The starting design is a nanobody that sits against loops of a PAAR domain-containing protein from Burkholderiaceae.

Target sequence: MKSPIRKGDKLQHGGEVSSGSPWTEFLSKPLARKGDDAICDLHGPTVIDEGADHFADRDNKPFALDGHRCACGCQLISSLQNVHIE

Starting nanobody: EVQLVESGGRLVRTGGSLRLSCAASGFTSSIQEMGWFRQAPGKEREVVAAIRPELGLRWHADSVKGRFTISRDNAKNTVYLQMNSLKPEDTAVYYCAASRRRRGGNDYEFYWGQGTQVTVSS

Predicted complex (target, then binder):
């Protein structure tokens, strides 16, 4: 399974995830979910539009994973490697 | 009175194995994340493994991937670090850490153990 996306992680053409979970962090950064905000350097403000099938936050928003896309079409790039999700 | 107590550090030969334990007590609310850090002489403290049990997340640094395994005993609020194929470069003081989200904010509270010495000889 791909690594989770956190607030501050990059978009493939520049920009970053600008919001994340109000409850859930990993390694000191909030996990991002489908519906969280991002700023794309090519397309401006956007939202995360994909999330994991069976891995969701307390409010049932699916957590975003490496390679998931924003509404603008750009992919998210996780800053984490070697993550195992059970 | 939150306490983290590490145990298991000792002298071992290269290629050997060692299991560190970290028992957490005094938490009245759930611990969100636990992990292992190490600090070798003359180097900065670095995170080597982390676990977020509620989410089933485990992570290992590249330098220890395939050799070290973080795990948790759900019944005892205890985290382990199984260290295999030990190398002299693994010589360090190993610290257990735990964190939880501060109520009403985005800040996290961090709790550290006193550390346990692991020495890997040639």
């Amino acid at each position: 399974m791909k690594s989770p996306i956190r607030k501050g992680d990059k978009l493939q053409h520049g920009g970053e995830v600008s919001s994340g979970s109000p409850w859930t962090e990993f390694l000191s950064k909030p996990l991002a979910r489908k519906g969280d905000d991002a700023i794309c350097d090519l397309h401006g403000p956007t939202v995360i539009d994909e999330g994991a099938d069976h891995f969701a936050d307390r409010d049932n928003k699916p957590f975003a994973l490496d390679g998931h896309r924003c509404a603008c079409g750009c992919q998210l790039i996780s800053s984490l490697q070697n993550v195992h999700i059970e | 009175e939150v306490q983290l107590v590490e145990s298991g550090g000792r002298l071992v030969r290269t290629g050997g194995s060692l299991r560190l334990s970290c028992a957490a007590s005094g938490f009245t609310s759930s611990i969100q994340e636990m992990g292992w850090f190490r600090q070798a002489p003359g180097k900065e403290r670095e995170v080597v493994a982390a676990i977020r049990p509620e989410l089933g997340l485990r992570w290992h640094a590249d330098s220890v991937k395939g050799r070290f395994t973080i795990s948790r005993d759900n019944a005892k609020n205890t985290v382990y670090l199984q260290m295999n194929s030990l190398k002299p470069e693994d010589t360090a003081v190993y610290y257990c850490a735990a964190s939880r989200r501060r109520r009403g904010g985005n800040d996290y509270e961090f709790y550290w153990g006193q550390g346990t010495q692991v020495t890997v000889s040639s």

Every structure here is a computational prediction, and every outcome is calculated from the modelled interface rather than measured. Numbering runs sequentially along each chain, without an antibody scheme.

The binder's CDR2 supplies much of the interface. Its Ala50, Arg52, Leu57 and Trp59 gather around target Phe26, while its Gly56 and Arg58 pair backbone to backbone with target Glu86 and His84. Binder Glu33 in CDR1 also meets that phenylalanine, Tyr108 in CDR3 rests on target Glu25, and framework residues hydrogen-bond to target Asn82. This design is our first reference, the running best against which each round is judged.

What happens if E33T shortens a side chain in CDR1? The substitution is expected to reduce affinity sharply. Binder Glu33 lies against target Phe26 and hydrogen-bonds to the backbone of Leu27. With threonine, the nanobody cannot be placed reliably, so there are no new contacts to interpret.

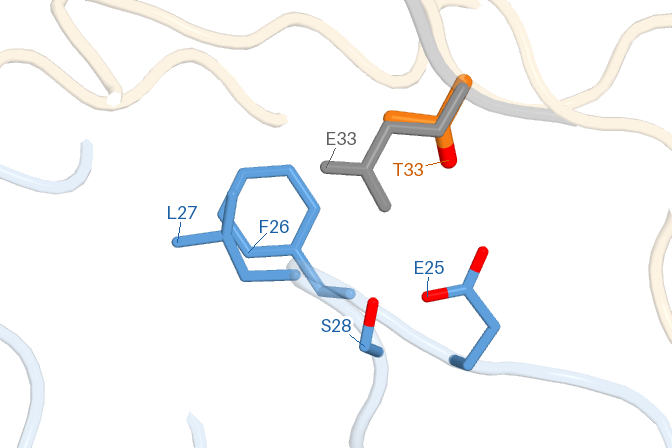
E33T beside target Phe26 and Leu27, with the old side chain gray, the new one orange and target residues blue. Dashes in these pictures mark polar contacts in a single prediction; the text follows the consensus of the predictions, so the two can differ.

Suppose E33T comes with R52N and R58I in CDR2 and F110M in CDR3? Together they are expected to enhance affinity, and all four enter the reference. Binder Thr33 keeps the glutamate's contacts, packs against target Leu27 and hydrogen-bonds to Glu25. Binder Asn52 still holds target Glu25 and Phe26, though it leaves Thr24. Binder Ile58 keeps the backbone pairing with target His84, but gives up a further hydrogen bond there and trades a salt bridge to Glu86 for packing. Binder Met110 settles against target Ser28.

Elsewhere, binder Gln32 gains bonds to the backbone of target Trp23 and Glu25, while binder His60 loses its bond to target Asn82. Removing two long arginines may let the threonine approach more closely, but no single substitution can take the credit. The effect of E33T evidently depends on its company.

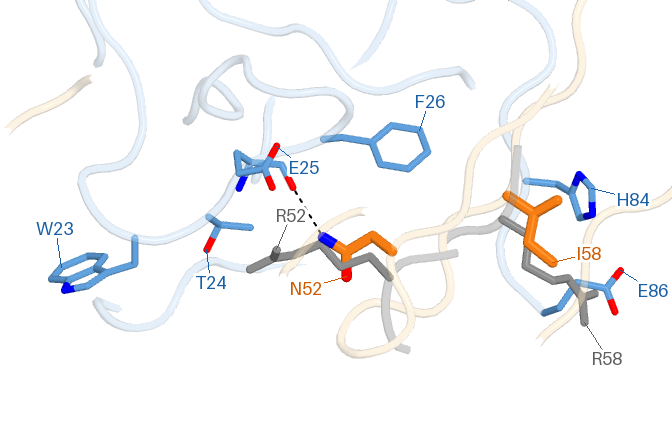
R58I and R52N with target Glu25, Phe26, His84 and Glu86.

Does R103P, which puts a proline into CDR3, make a difference? Predicted affinity is about the same, and the reference stands. Neither residue touches the target consistently, which may explain why losing charge and flexibility matters so little.

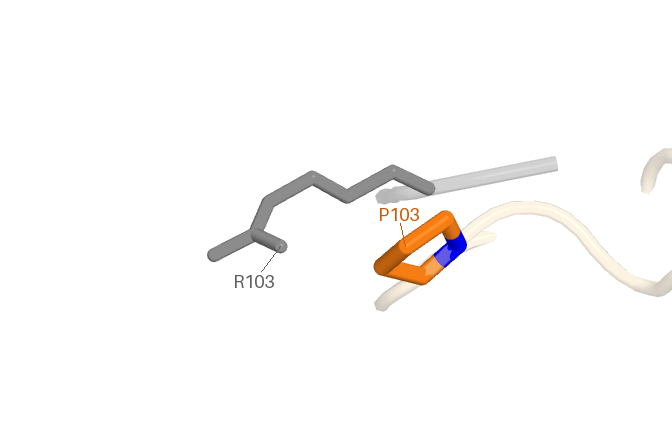
R103P, with no target residue near enough to draw.

And G105T, further along the same loop? It too is expected to leave affinity essentially unchanged, and it is not kept. Neither glycine nor threonine makes a lasting target contact, and the loop seems to have room for the side chain.

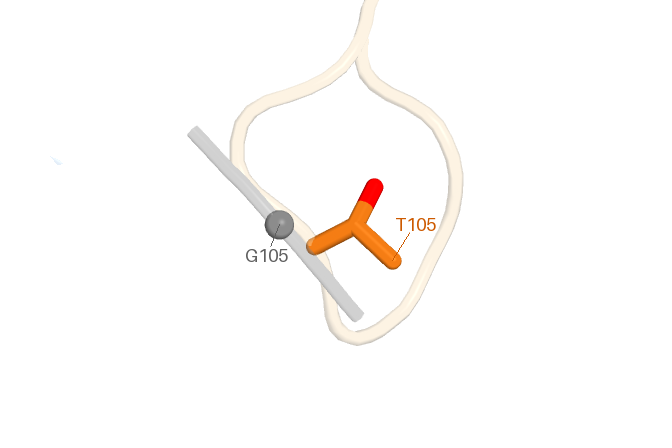
G105T, with no target residue within drawing range.

What does T33A do in CDR1? We expect it to reduce affinity. Alanine still touches target Phe26, but the threonine's hydrogen bonds to Glu25 and Leu27 disappear, along with its packing on Leu27. Binder Leu57 also loses target Pro4, and binder Ile58 stops packing on target His84. Threonine probably suits this spot because it offers both a hydroxyl and a methyl group in little space.

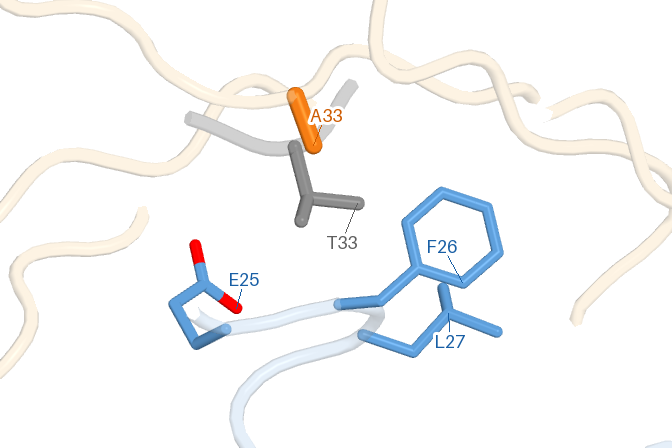
T33A with target Glu25, Phe26 and Leu27.

How does CDR2 respond to W59P? A large reduction in affinity is expected. Binder Trp59 spans target Phe26, Leu27, Leu80 and Val83 and bonds to the backbone of Gln81, bridging two stretches of the chain. The variant has no dependable pose, plausibly because proline can neither cover that hydrophobic patch nor donate a hydrogen bond.

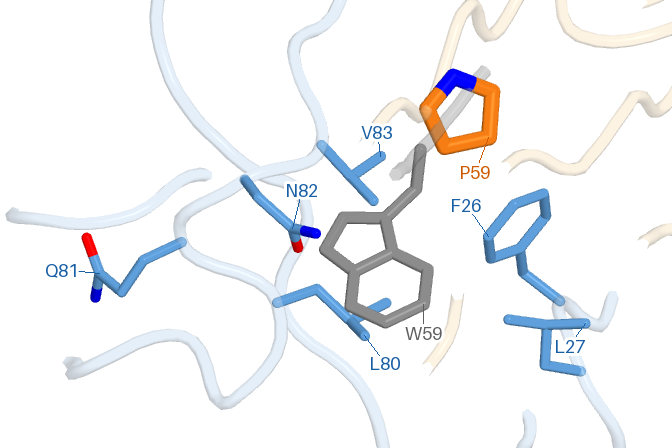
W59P with target Phe26, Leu27, Leu80, Gln81 and Val83.

What if T33H in CDR1 joins E54K, G56E and L57N in CDR2? This set is expected to reduce affinity greatly. In the reference, binder Glu54 forms a salt bridge with target Arg58, and binder Leu57 nestles among target Pro4, Phe26, Phe55, Val83 and Ile85. Reversing the charge and making the leucine polar could both hurt, as could added bulk at binder positions 33 and 56. Without a credible pose, these remain inferences.

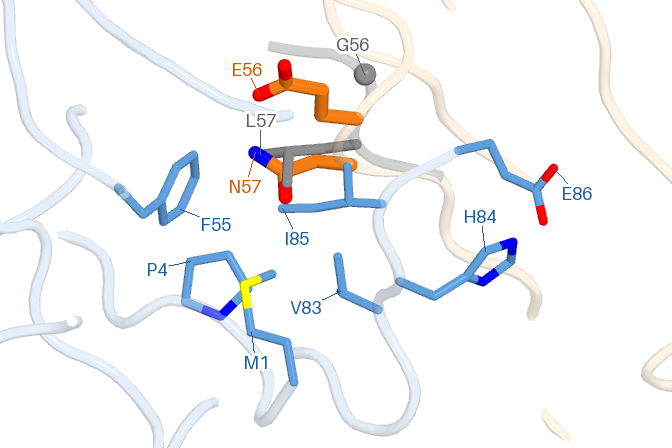
L57N and G56E, laid onto the reference pose, near target Phe55, Val83, Ile85 and Glu86.

How about G56Y and L57V in CDR2, with S99T and Y108N in CDR3? The expected result is far lower affinity, and no trustworthy complex emerges. In the reference, binder Ser99 bonds to target Glu25, and binder Tyr108 covers target Glu25, Ser28 and Pro30. Smaller residues at binder positions 57 and 108 may sacrifice packing, while tyrosine at 56 may disturb the backbone pairing with target Glu86.

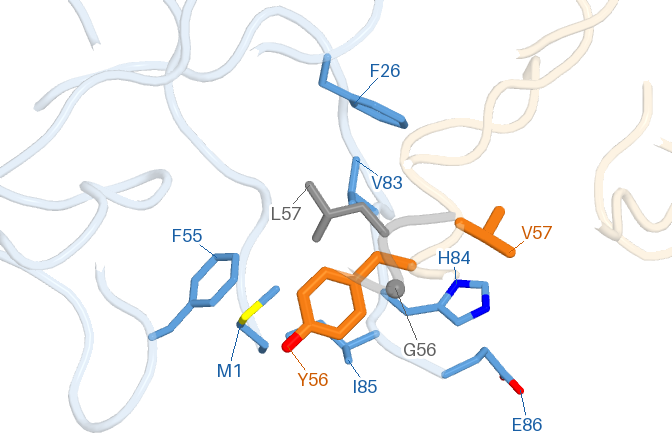
L57V and G56Y, overlaid on the reference pose, with target Phe26, Phe55, Val83 and Glu86.

Where do Q32R, I51V, S99M and M110Q, spread over all three CDRs, take us? They are expected to reduce affinity steeply. Binder Gln32 and Ser99 both bond to target Glu25, binder Met110 rests on target Ser28, and binder Ile51 only grazes target Phe26. Methionine lacks serine's hydroxyl, and arginine may be repelled by target Arg58, but the variant's placement is too uncertain to tell.

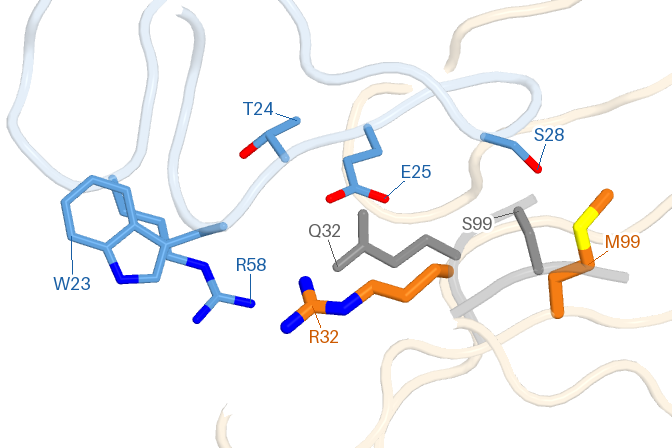
Q32R and S99M with target Trp23, Glu25 and Arg58.

What would you predict for Q32H in CDR1 alongside N52Y, G56L and W59R in CDR2? Affinity is expected to fall a long way, with no settled binding geometry. Arginine puts a charge where binder Trp59 meets hydrophobic side chains, a likely cost. The other substitutions alter residues that bond to the target backbone at Trp23, Glu25 and Glu86, so the blame may be shared.

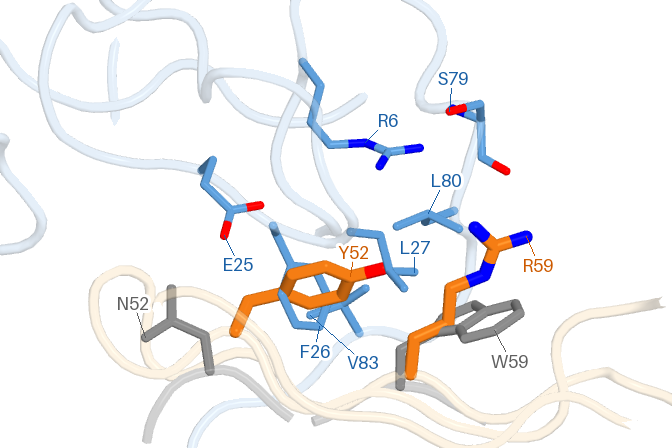
W59R and N52Y, superimposed on the reference pose, with target Glu25, Phe26, Leu27 and Val83.

What does Q32K do on its own? It is expected to reduce affinity. Lysine still lies against target Glu25, but loses the glutamine's bonds to the backbone of Trp23 and Glu25 and brings a positive charge close to target Arg58. Binder Leu57 also slips off target Pro4. Lost hydrogen bonds and repulsion are both plausible causes.

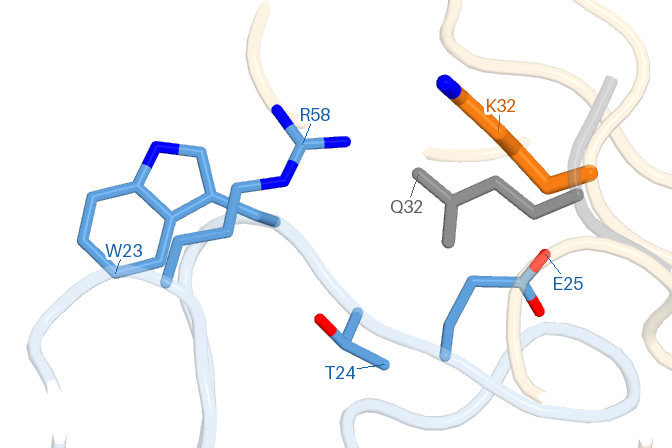
Q32K with target Trp23, Glu25 and Arg58.

How much can I51F in CDR2 matter? It is expected to enhance affinity greatly, and the variant becomes the reference. Phenylalanine, like isoleucine, only brushes target Phe26. Some contacts even vanish: binder Gln32 no longer bonds to target Trp23, the backbone of binder Thr33 releases target Glu25, and binder Val47 leaves target Leu27. The contacts do not explain the gain, though the larger ring might support CDR2 from within the nanobody.

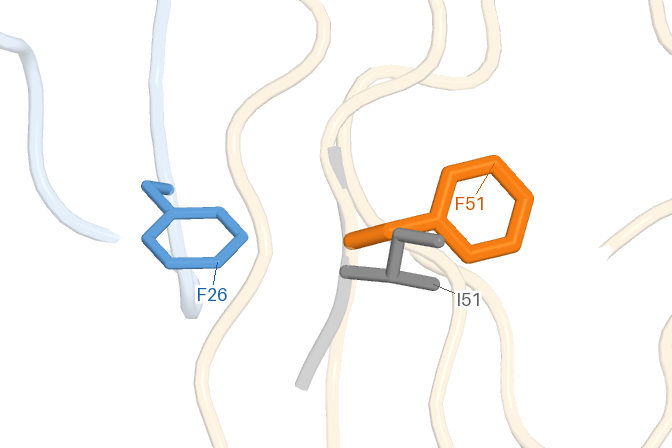
I51F with target Phe26.

What follows from T33I in CDR1, F51I in CDR2, and G105S and Y108W in CDR3? We expect much reduced affinity, and the complex cannot be modelled with confidence. F51I undoes the previous round's substitution, and isoleucine at binder position 33 has no hydroxyl for target Glu25 or Leu27. Both are reasonable suspects. Tryptophan might also fit differently against target Ser28 and Pro30, whereas binder Gly105 has no steady contact to lose.

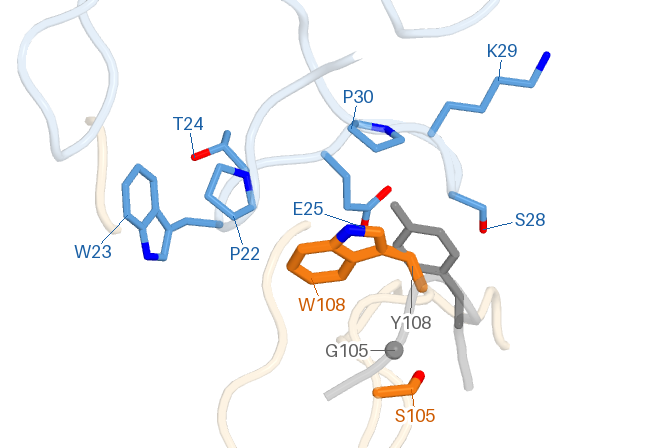
Y108W and G105S with target Trp23, Glu25, Ser28 and Pro30.

What if E54Y trades an acid for an aromatic ring in CDR2? This is expected to reduce affinity strongly. The salt bridge to target Arg58 goes, and tyrosine finds no stable partner. Binder Arg72 also loses its bridge to target Glu86, and binder Trp59 leaves target Leu27. Binder Phe37 and Val47 now reach that leucine, and binder Gln32 regains target Trp23, but these apparently do not compensate. The negative charge seems important.

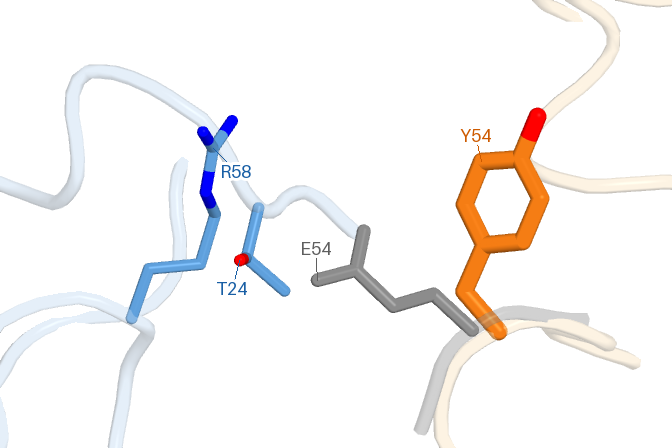
E54Y with target Thr24 and Arg58.

How do F51Y and I58T in CDR2 fare with S99F and Y108L in CDR3? A severe drop in affinity is predicted, and the pose is unresolved. Threonine offers less nonpolar surface than binder Ile58 presents to target His84 and Glu86, phenylalanine cannot replace serine's bond to target Glu25, and leucine lacks tyrosine's flat ring. The added hydroxyl at binder position 51 cannot be judged separately.

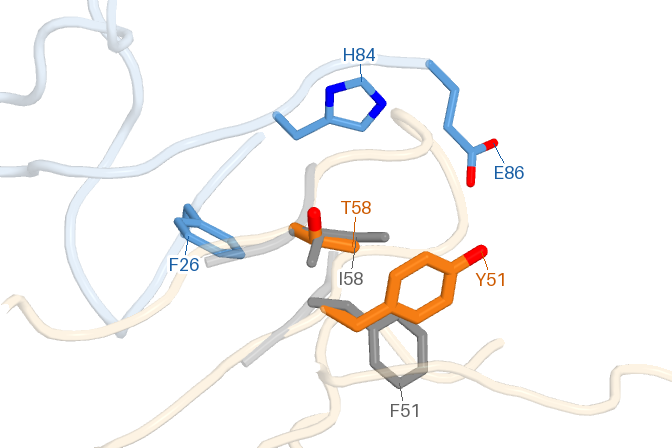
I58T and F51Y with target Phe26, His84 and Glu86.

What comes of E54V, L55I and L57F in CDR2, plus S99T in CDR3? The combination is expected to reduce affinity substantially. Binder Phe57 keeps the leucine's contacts with target Phe26, Phe55 and Val83 and adds Met1, Pro4, Leu31 and Ile85, while binder Thr99 preserves the bond to target Glu25. However, valine forfeits the salt bridge to target Arg58, binder Ile55 keeps target Thr24 but loses Phe55 and Phe63, and binder Trp59 leaves target Leu27. Broader packing at one position seems unable to repay these losses, and the broken bridge echoes E54Y.

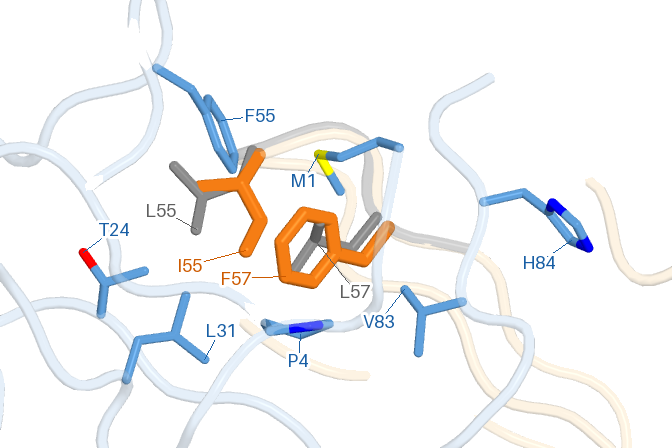
L57F and L55I with target Pro4, Thr24, Leu31, Phe55 and Val83.

And if T33L in CDR1 accompanies N52K and L55T in CDR2 and Y108Q in CDR3? Expected affinity is far lower, with no convincing placement on the target. Longer side chains at binder positions 33 and 52 may disrupt the close hydrogen bonding to target Glu25 and Leu27. Threonine and glutamine probably offer poorer packing against target Phe55 and Pro30, respectively.

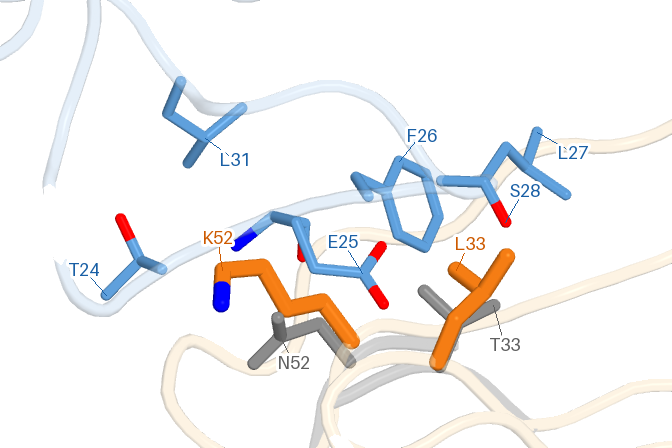
T33L and N52K, laid onto the reference pose, with target Glu25, Phe26 and Leu27.

The best design overall therefore carries E33T, I51F, R52N, R58I and F110M. These substitutions are expected to enhance affinity greatly over the start, although the modelled interface is only moderately confident.

Final nanobody: EVQLVESGGRLVRTGGSLRLSCAASGFTSSIQTMGWFRQAPGKEREVVAAFNPELGLIWHADSVKGRFTISRDNAKNTVYLQMNSLKPEDTAVYYCAASRRRRGGNDYEMYWGQGTQVTVSS

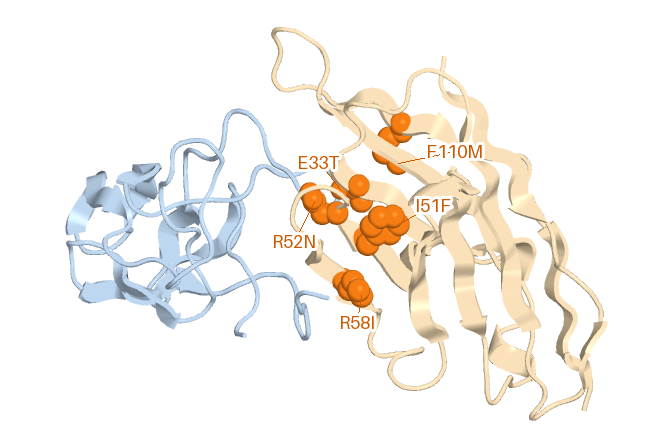
The whole final complex, with the target pale blue, the binder pale orange and side chains that differ from the start as orange spheres.

So what does this target want from a binder? Along target Glu25 to Leu27, the predictions favor neutral hydrogen-bonding residues: binder Gln32, Thr33 and Asn52, with the threonine succeeding only alongside the substitutions that accompany it. Around target Phe26, Phe55 and Val83, they favor hydrophobic cover from binder Trp59 and, on less direct evidence, Leu55 and Leu57. They also favor an acid at binder position 54 facing target Arg58, and phenylalanine at binder position 51 despite its slight contact. The best model retains backbone pairing through binder Gly56 and Ile58, with support from Ser99 and Tyr108.

Binder positions 103 and 105 tolerate the single substitutions tried, without predicted benefit. The predictions argue against lysine at binder position 32, alanine at 33, removing the acid at 54 and replacing Trp59. Sets that add bulk at 33, 52 or 56 also fare poorly, though those effects are never isolated.